# Mutating a nanobody against a Methanoplanus pathogenicity locus protein

Target, the pathogenicity locus protein of Methanoplanus sp. FWC-SCC4 (possibly a single domain): MELTDIPGVGRTIAADLREAGYSSVSDLKGEVPEDIFFKINYLHRGNVHRSFLYVLRSAVYYADNIESRCLDPELLQWWKWMDG

Starting nanobody (VHH): QVQLQESGGGLVQAGGSLTLSCAVSGLTFSDASMGWFRQAPGKEREFVAAINSSGDRTYYTDSVKGRFTISRDNAKNTVFLQMNSLKPEDTAVYYCAATFIDVEGGAYLEIAYSYWGQGTQVTVSS

Backbone model:
Amino acid sequence: MELTDIPGVGRTIAADLREAGYSSVSDLKGEVPEDIFFKINYLHRGNVHRSFLYVLRSAVYYADNIESRCLDPELLQWWKWMDG
Amino acid sequence: QVQLQESGGGLVQAGGSLTLSCAVSGLTFSDASMGWFRQAPGKEREFVAAINSSGDRTYYTDSVKGRFTISRDNAKNTVFLQMNSLKPEDTAVYYCAATFIDVEGGAYLEIAYSYWGQGTQVTVSS
Repeated sequence: MELTDIPGVGRTIAADLREAGYSSVSDLKGEVPEDIFFKINYLHRGNVHRSFLYVLRSAVYYADNIESRCLDPELLQWWKWMDG
Repeated sequence: QVQLQESGGGLVQAGGSLTLSCAVSGLTFSDASMGWFRQAPGKEREFVAAINSSGDRTYYTDSVKGRFTISRDNAKNTVFLQMNSLKPEDTAVYYCAATFIDVEGGAYLEIAYSYWGQGTQVTVSS
């Protein structure tokens, strides 16, 4: 499965993920979204907008659960992963 | 450095039309989702319209549906807002905004957008 299959992940975000070592959906499985965000933010010298973290939270959920029939479609919506 | 520059604002009579433009530089425009927001005096800034990077999905706040059309020209790095049947309540400063996330149903949220223009004034007289 391609990274761009993940809701909220377009070509630019997919390229950022690949640069950080995450080339496929399976590479995100079991990851901690905040650690991915920290790594990419460091590579981009702190210029990554916080909405990217919300997308990463939903992307890891997608990667962990895409093979499950219990996938919650609301949790594919990146704005459901805002702080709080 | 990313720059978003709105233009096309002005004074228009109720029932009239305006086209807003937003010229974008310093980013890969064809990868970005674009939005328009507006802020009337004494009110919070509110979502108006958004368009995804390919231009095949658009989003509108209810009060502008059927009157406003968002479009983009990726060759010119420009997003447009065609505003028809203008009403005095459309009077506001209009802001262009950009993001690299696919906004989808979150298109209305200001937090989605990383880059903002300085705004252009639209005044609709009765």

The target site included a stretch from Gly8 to Ile13, the residues His49 and Val55, and the helical pair Trp78 and Trp79. The nanobody met target Arg11 and Thr12 with its CDR1 loop and covered the rest with CDR3. Numbering is sequential along each chain, with no antibody scheme, and all mutations were in the binder. Every verdict on binding came from computations on predicted structures, with nothing measured.

## Design 1: D31H, V103L, G106D, A112V

Asp31 formed a salt bridge with target Arg11 and a hydrogen bond to Thr12. Binder Val103 and Ala112 contacted target Trp78, and Gly106 grazed both tryptophans. The set was predicted to be very harmful. No reliable pose emerged, and losing the salt bridge was only one possible cause.

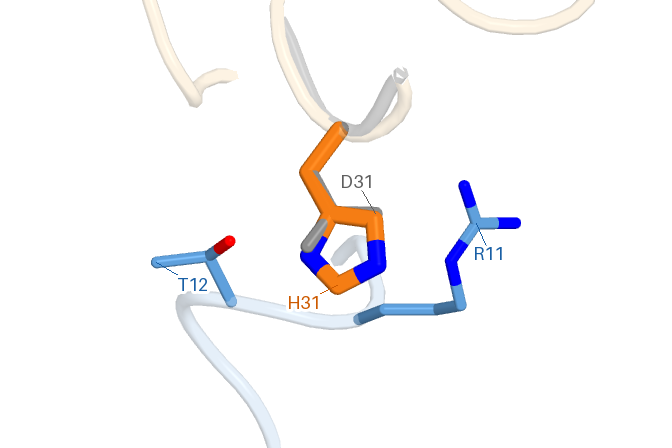
D31H overlaid on the parent pose, with the old side chain gray, the new one orange, and target Arg11 and Thr12 blue. The close-ups each come from a single predicted structure, whose polar contacts are dashed; the text goes by what most predictions agree on, which may be fewer bonds.

## Design 2: S33I, V103F, L109V, S114L

Ser33 had no stable partner, while Val103, Leu109 and Ser114 met target Trp78, Trp79 and His49, respectively. Predictions marked these mutations as strongly harmful. The binder could not be placed with confidence, so the cause stayed unclear.

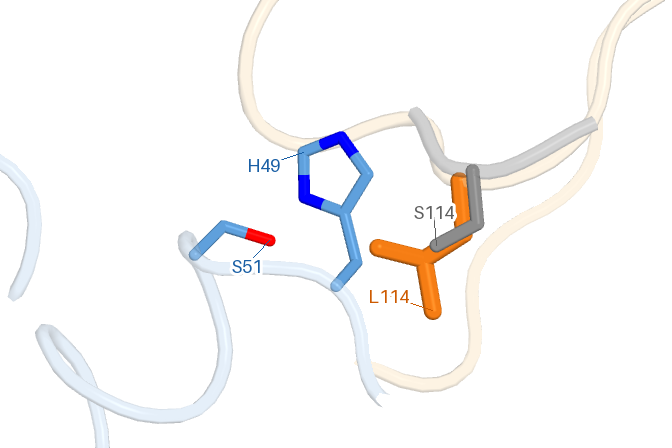
S114L beside target His49 and Ser51.

## Design 3: D102Y, I111L

Asp102 shared a backbone hydrogen bond with target Gly8, and Ile111 rested against target His49 and Trp78. This pair was predicted to be very harmful and gave no dependable pose. Tyrosine can make the same backbone bond, but its ring may have crowded that close approach.

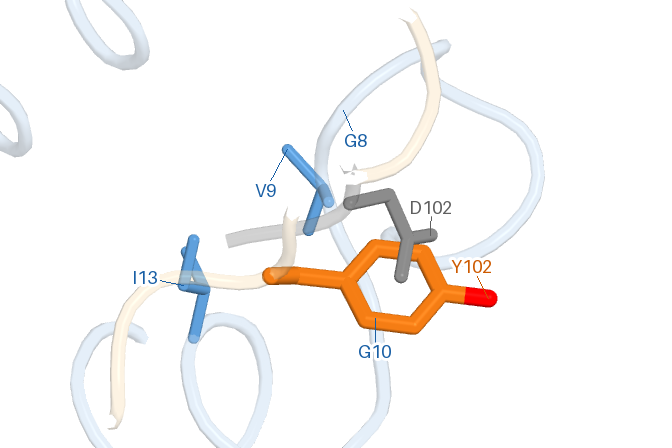
D102Y with target Gly8, Val9, Gly10 and Ile13.

## Design 4: I101F, G106E

Ile101 nestled among target Ile13, Val55 and Trp78, while Gly106 skimmed the tryptophans. The predicted effect was severely harmful, leaving the binding mode uncertain. Phenylalanine may have overfilled the hydrophobic patch, or the loop may have needed glycine's flexibility.

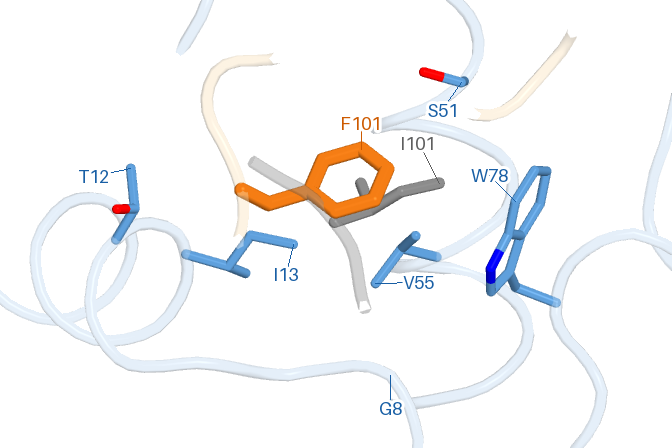
I101F among target Ile13, Val55 and Trp78.

## Design 5: I111E

Ile111, which leaned on target His49 and Trp78, became glutamate. The mutation was predicted to be harmless but brought no clear gain, so it was not kept. Glu111 lay against target Met82, and the backbone of binder Tyr113 gained a hydrogen bond to target His49. These contacts perhaps offset the lost packing.

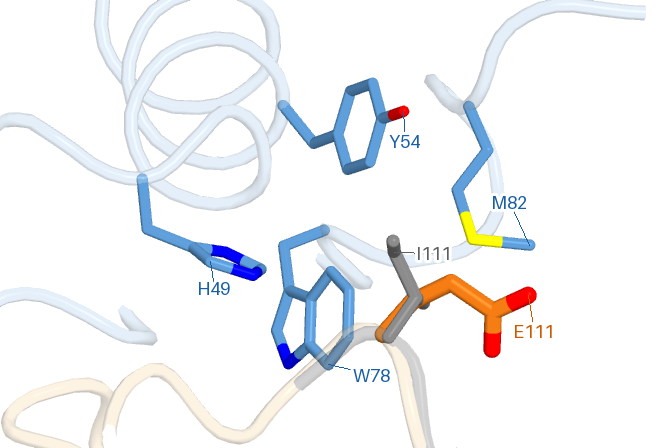
I111E with target His49, Tyr54, Trp78 and Met82.

## Design 6: N52G, F100D, A107P, Y108E

Of these four residues, only Phe100 had a steady partner, target Thr12. Together the mutations were predicted to be highly harmful. No trustworthy complex resulted, possibly because the new glycine and proline changed the loops' preferred shapes.

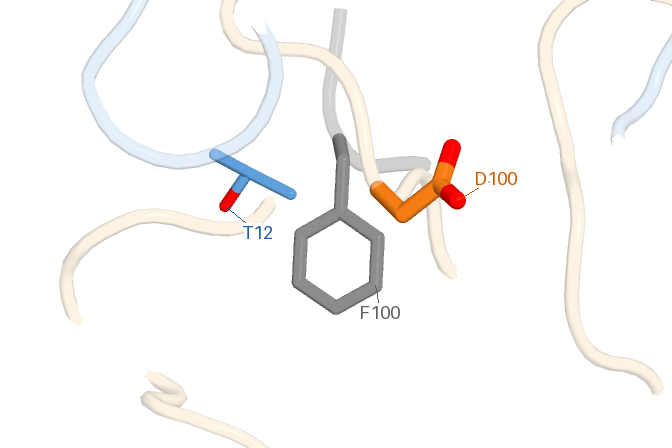
F100D beside target Thr12.

## Design 7: G106Q, S114Y

Gly106 brushed target Trp78 and Trp79, and Ser114 sat against target His49. Enlarging both was predicted to be very harmful. The pose was unresolved, though crowding at either position was plausible.

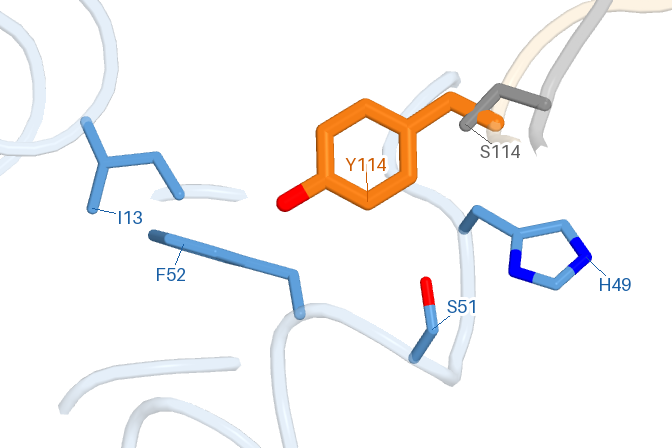
S114Y with target Ile13, His49, Ser51 and Phe52.

## Design 8: S30N, D31G, G105L, I111L

Ser30 and Asp31 held target Arg11, Gly105 grazed target Trp79, and Ile111 met target His49 and Trp78. The combination came out as strongly harmful in prediction. Without a credible pose, contacts could not explain why.

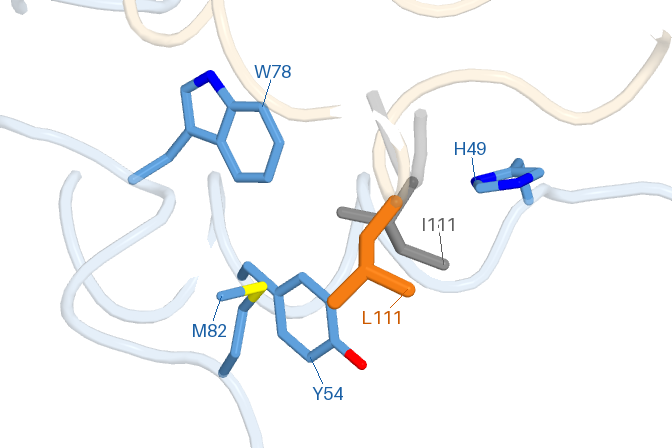
I111L with target His49, Tyr54, Trp78 and Met82.

## Design 9: V103L, G105L, G106F, A112W

Val103 bonded to target Trp78 through its backbone, Ala112 packed against the same residue, and both glycines lay at the edge of the tryptophan pair. Adding bulk throughout was predicted to be very harmful. No convincing pose remained, perhaps because the loop no longer fitted around the rings.

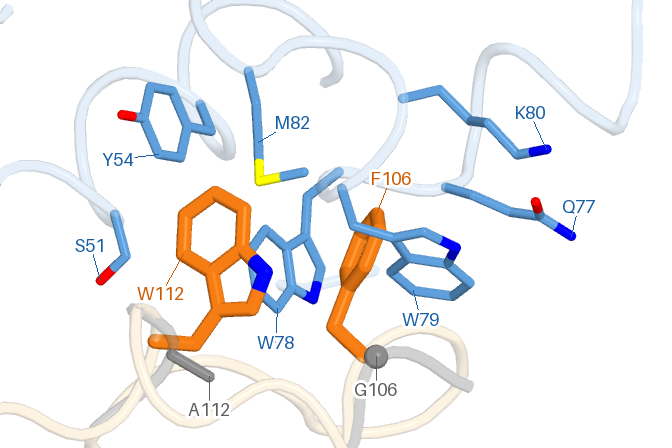
A112W and G106F overlaid on the parent pose near target Tyr54, Trp78, Trp79 and Met82.

## Design 10: G105D, L109A

Leu109 covered target Trp79, which Gly105 only brushed. These mutations were predicted to be severely harmful, and placement became unreliable. Shortening leucine may have removed useful hydrophobic contact, although the new aspartate could also have been responsible.

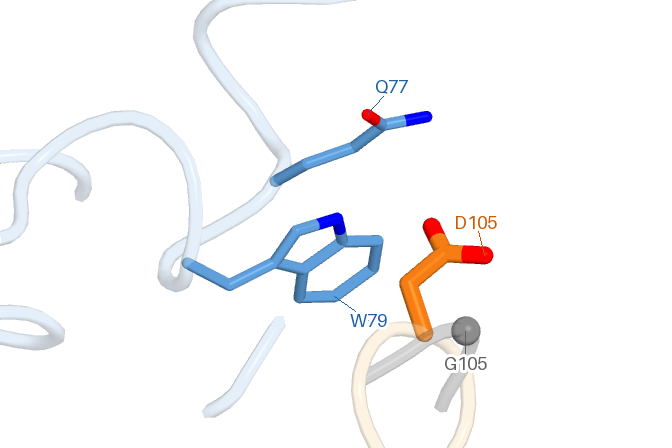
G105D overlaid on the parent pose near target Gln77 and Trp79.

## Design 11: I101T, G106Y

Ile101 occupied the patch formed by target Ile13, Val55 and Trp78, and Gly106 lightly touched the tryptophans. Modelling found the pair very harmful and gave no secure pose. The smaller, polar threonine may have suited that patch poorly, but Gly106 had again changed alongside it.

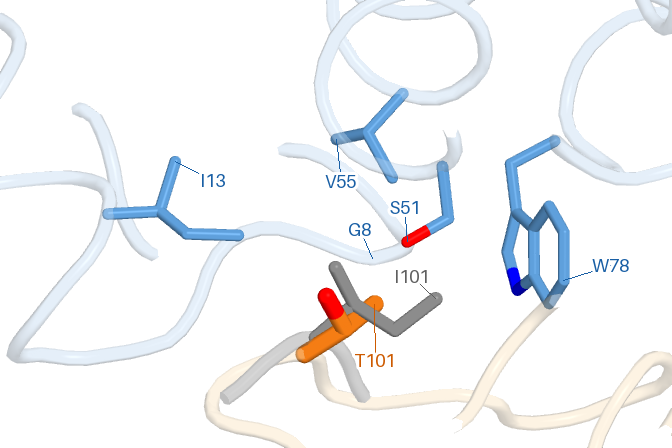
I101T overlaid on the parent pose among target Ile13, Val55 and Trp78.

## Design 12: Y108E

Tyr108 sat in CDR3 with no lasting target contact. Replacing it with glutamate was predicted to be very helpful, and this became the parent sequence. Glu108 also had no steady partner, and binder Ile111 lost its contact with target His49, so contacts did not explain the gain. An effect on loop shape or charge was possible. In design 6, the accompanying mutations had evidently masked this benefit.

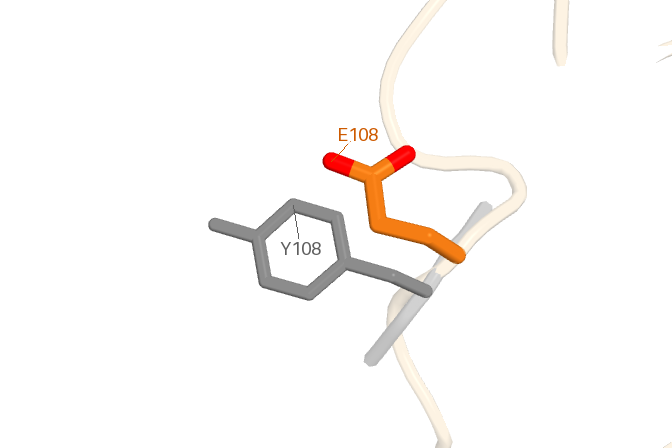
Y108E, with no target residue near enough to draw.

## Design 13: D31W

Asp31 paired its charge with target Arg11 and hydrogen-bonded to Thr12. Tryptophan here was predicted to be strongly harmful. Trp31 lay against both residues without either polar bond, while binder Ile111 regained target His49. In this background, packing apparently failed to replace those bonds.

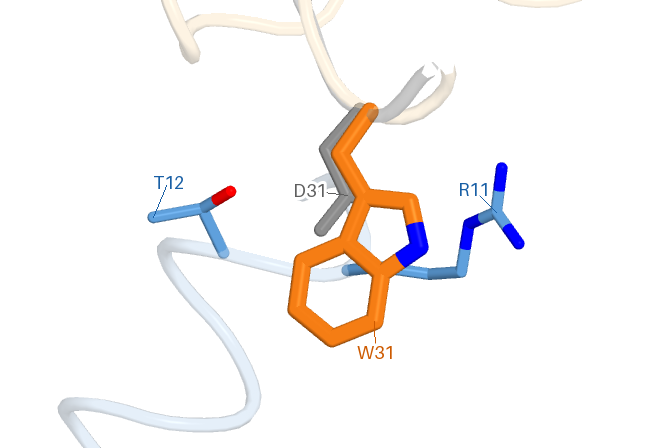
D31W beside target Arg11 and Thr12.

## Design 14: D31W, F100D, I111E, S114A

In the parent sequence, Asp31 bonded to target Arg11 and Thr12, Phe100 touched target Thr12, Ile111 met target Trp78 and Met82, and Ser114 met target His49. The combination was predicted to be helpful, and all four mutations were carried forward.

Trp31 packed against target Arg11 and Thr12, while Asp100, Glu111 and Ala114 kept target Thr12, Met82 and His49, respectively. Binder Leu109 gained contact with target Trp78, and Ser30 lost its backbone bond to target Arg11. Since D31W alone had been harmful, its effect probably depended on its companions, and no single mutation could take the credit.

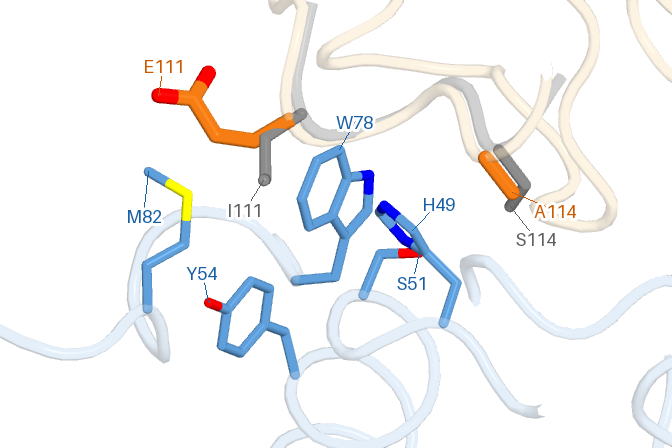
I111E and S114A with target His49, Ser51, Tyr54, Trp78 and Met82.

## Design 15: W31D, G105D, E111V, A114L

Trp31 covered target Arg11 and Thr12, and the Gly105 backbone bonded to target Trp78. Glu111 and Ala114 touched target Met82 and His49, respectively. The predicted result was very harmful.

The pose shifted. Asp31 recovered its salt bridge, Val111 reached target Ser51, Tyr54 and Trp79, and Leu114 settled against target Ile13, Ser51, Phe52 and Val55. However, binder Ile101 lost target Ser51 and Val55, and Asp102 lost its backbone bond to target Gly8. The new packing may have displaced more valuable contacts.

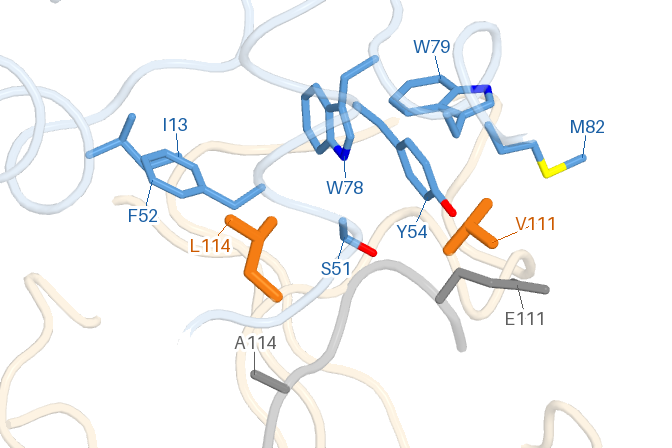
E111V and A114L with target Ile13, Ser51, Phe52, Tyr54, Trp79 and Met82.

## Design 16: W31D, A114S

Trp31, on target Arg11 and Thr12, and Ala114, on target His49, reverted to their starting identities. This was predicted to be highly harmful. The salt bridge returned and binder Tyr113 bonded to target His49, but Ile101 lost target Gly8 and Leu109 lost target Trp78. With Asp100 and Glu111 present, Trp31, Ala114 or both seemingly helped seat CDR3.

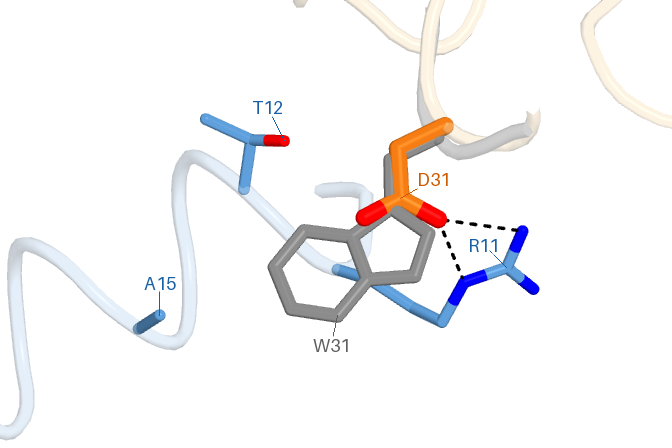
W31D with target Arg11, Thr12 and Ala15.

## Design 17: S53W, A112G

Ser53 in CDR2 had no regular partner, and Ala112 rested on target Trp78. Predictions showed the pair to be helpful, and both entered the parent sequence. Trp53 made no steady contact, Gly112 only grazed target Ser51 and Trp78, and Ile101 lost target Ser51. These contacts left the gain unexplained.

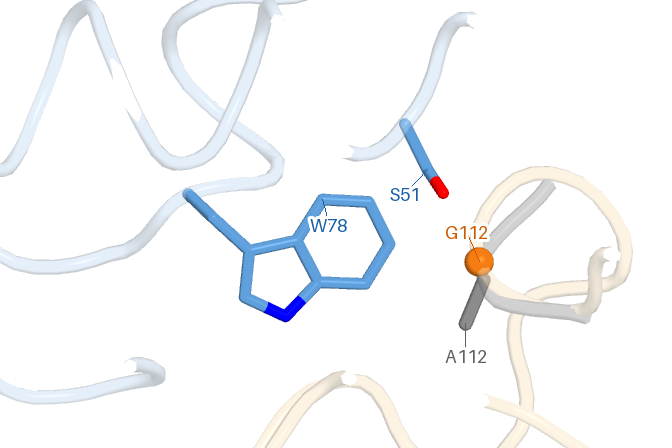
A112G beside target Ser51 and Trp78.

## Design 18: D102E, G106H, Y113W, A114K

Asp102 bonded to the backbone of target Gly8, and Gly106 skimmed the tryptophans. Ala114 packed against target His49, which Tyr113 scarcely reached. The set was predicted to be very harmful. Glu102, His106 and Trp113 formed hydrogen bonds to target Trp78, Trp79 and His49, respectively, and Lys114 stayed on His49. Yet target Gly8 lost both the backbone bond and its contact with binder Ile101, which may have outweighed the additions.

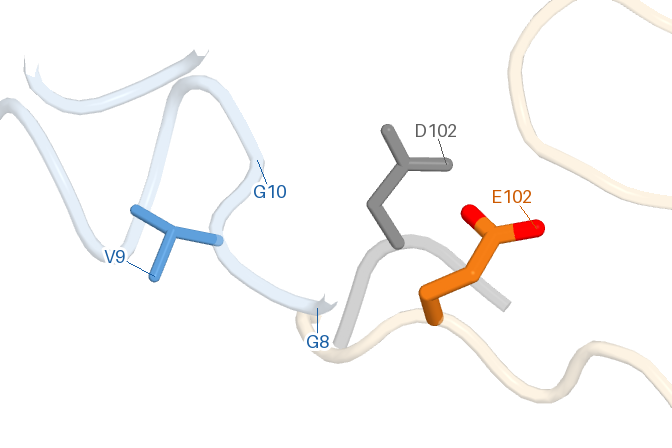
D102E with target Gly8, Val9 and Gly10.

## What the predictions favored

Design 17 was the best overall, with a confidently modelled interface and predicted binding far better than at the start. It carried D31W, S53W, F100D, Y108E, I111E, A112G and S114A.

Final sequence: QVQLQESGGGLVQAGGSLTLSCAVSGLTFSWASMGWFRQAPGKEREFVAAINWSGDRTYYTDSVKGRFTISRDNAKNTVFLQMNSLKPEDTAVYYCAATDIDVEGGAELEEGYAYWGQGTQVTVSS

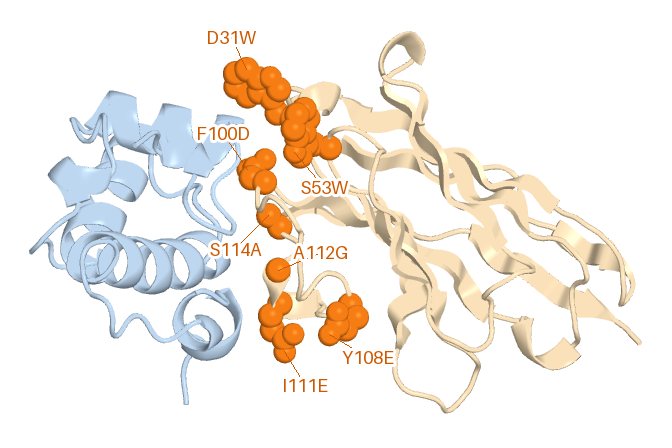
The final complex, with the target pale blue, the binder pale orange, and side chains that differ from the start as orange spheres.

The predictions favored an interface carried by CDR3. Aliphatic Ile101 lay against target Gly8, Val55 and Trp78, Leu109 covered target Trp78 and Trp79, and Asp102 paired backbones with target Gly8. Around that core they favored, as a group, aromatic Trp31 over target Arg11 and Thr12, acidic Asp100 and Glu111 by target Thr12 and Met82, and small Ala114 by target His49. Glu108 helped without steady contact, and Trp53 with Gly112 helped as a pair.

They disfavored every design that replaced binder Ile101, Asp102, Val103, Gly105, Gly106 or Leu109, or put a large residue at 114, although those mutations always came with others. Trp31 was also disfavored when introduced alone. Overall, the predictions favored preserving the glycine-containing loop and its hold on target Gly8 and the tryptophans over adding bulk to CDR3 for extra contacts.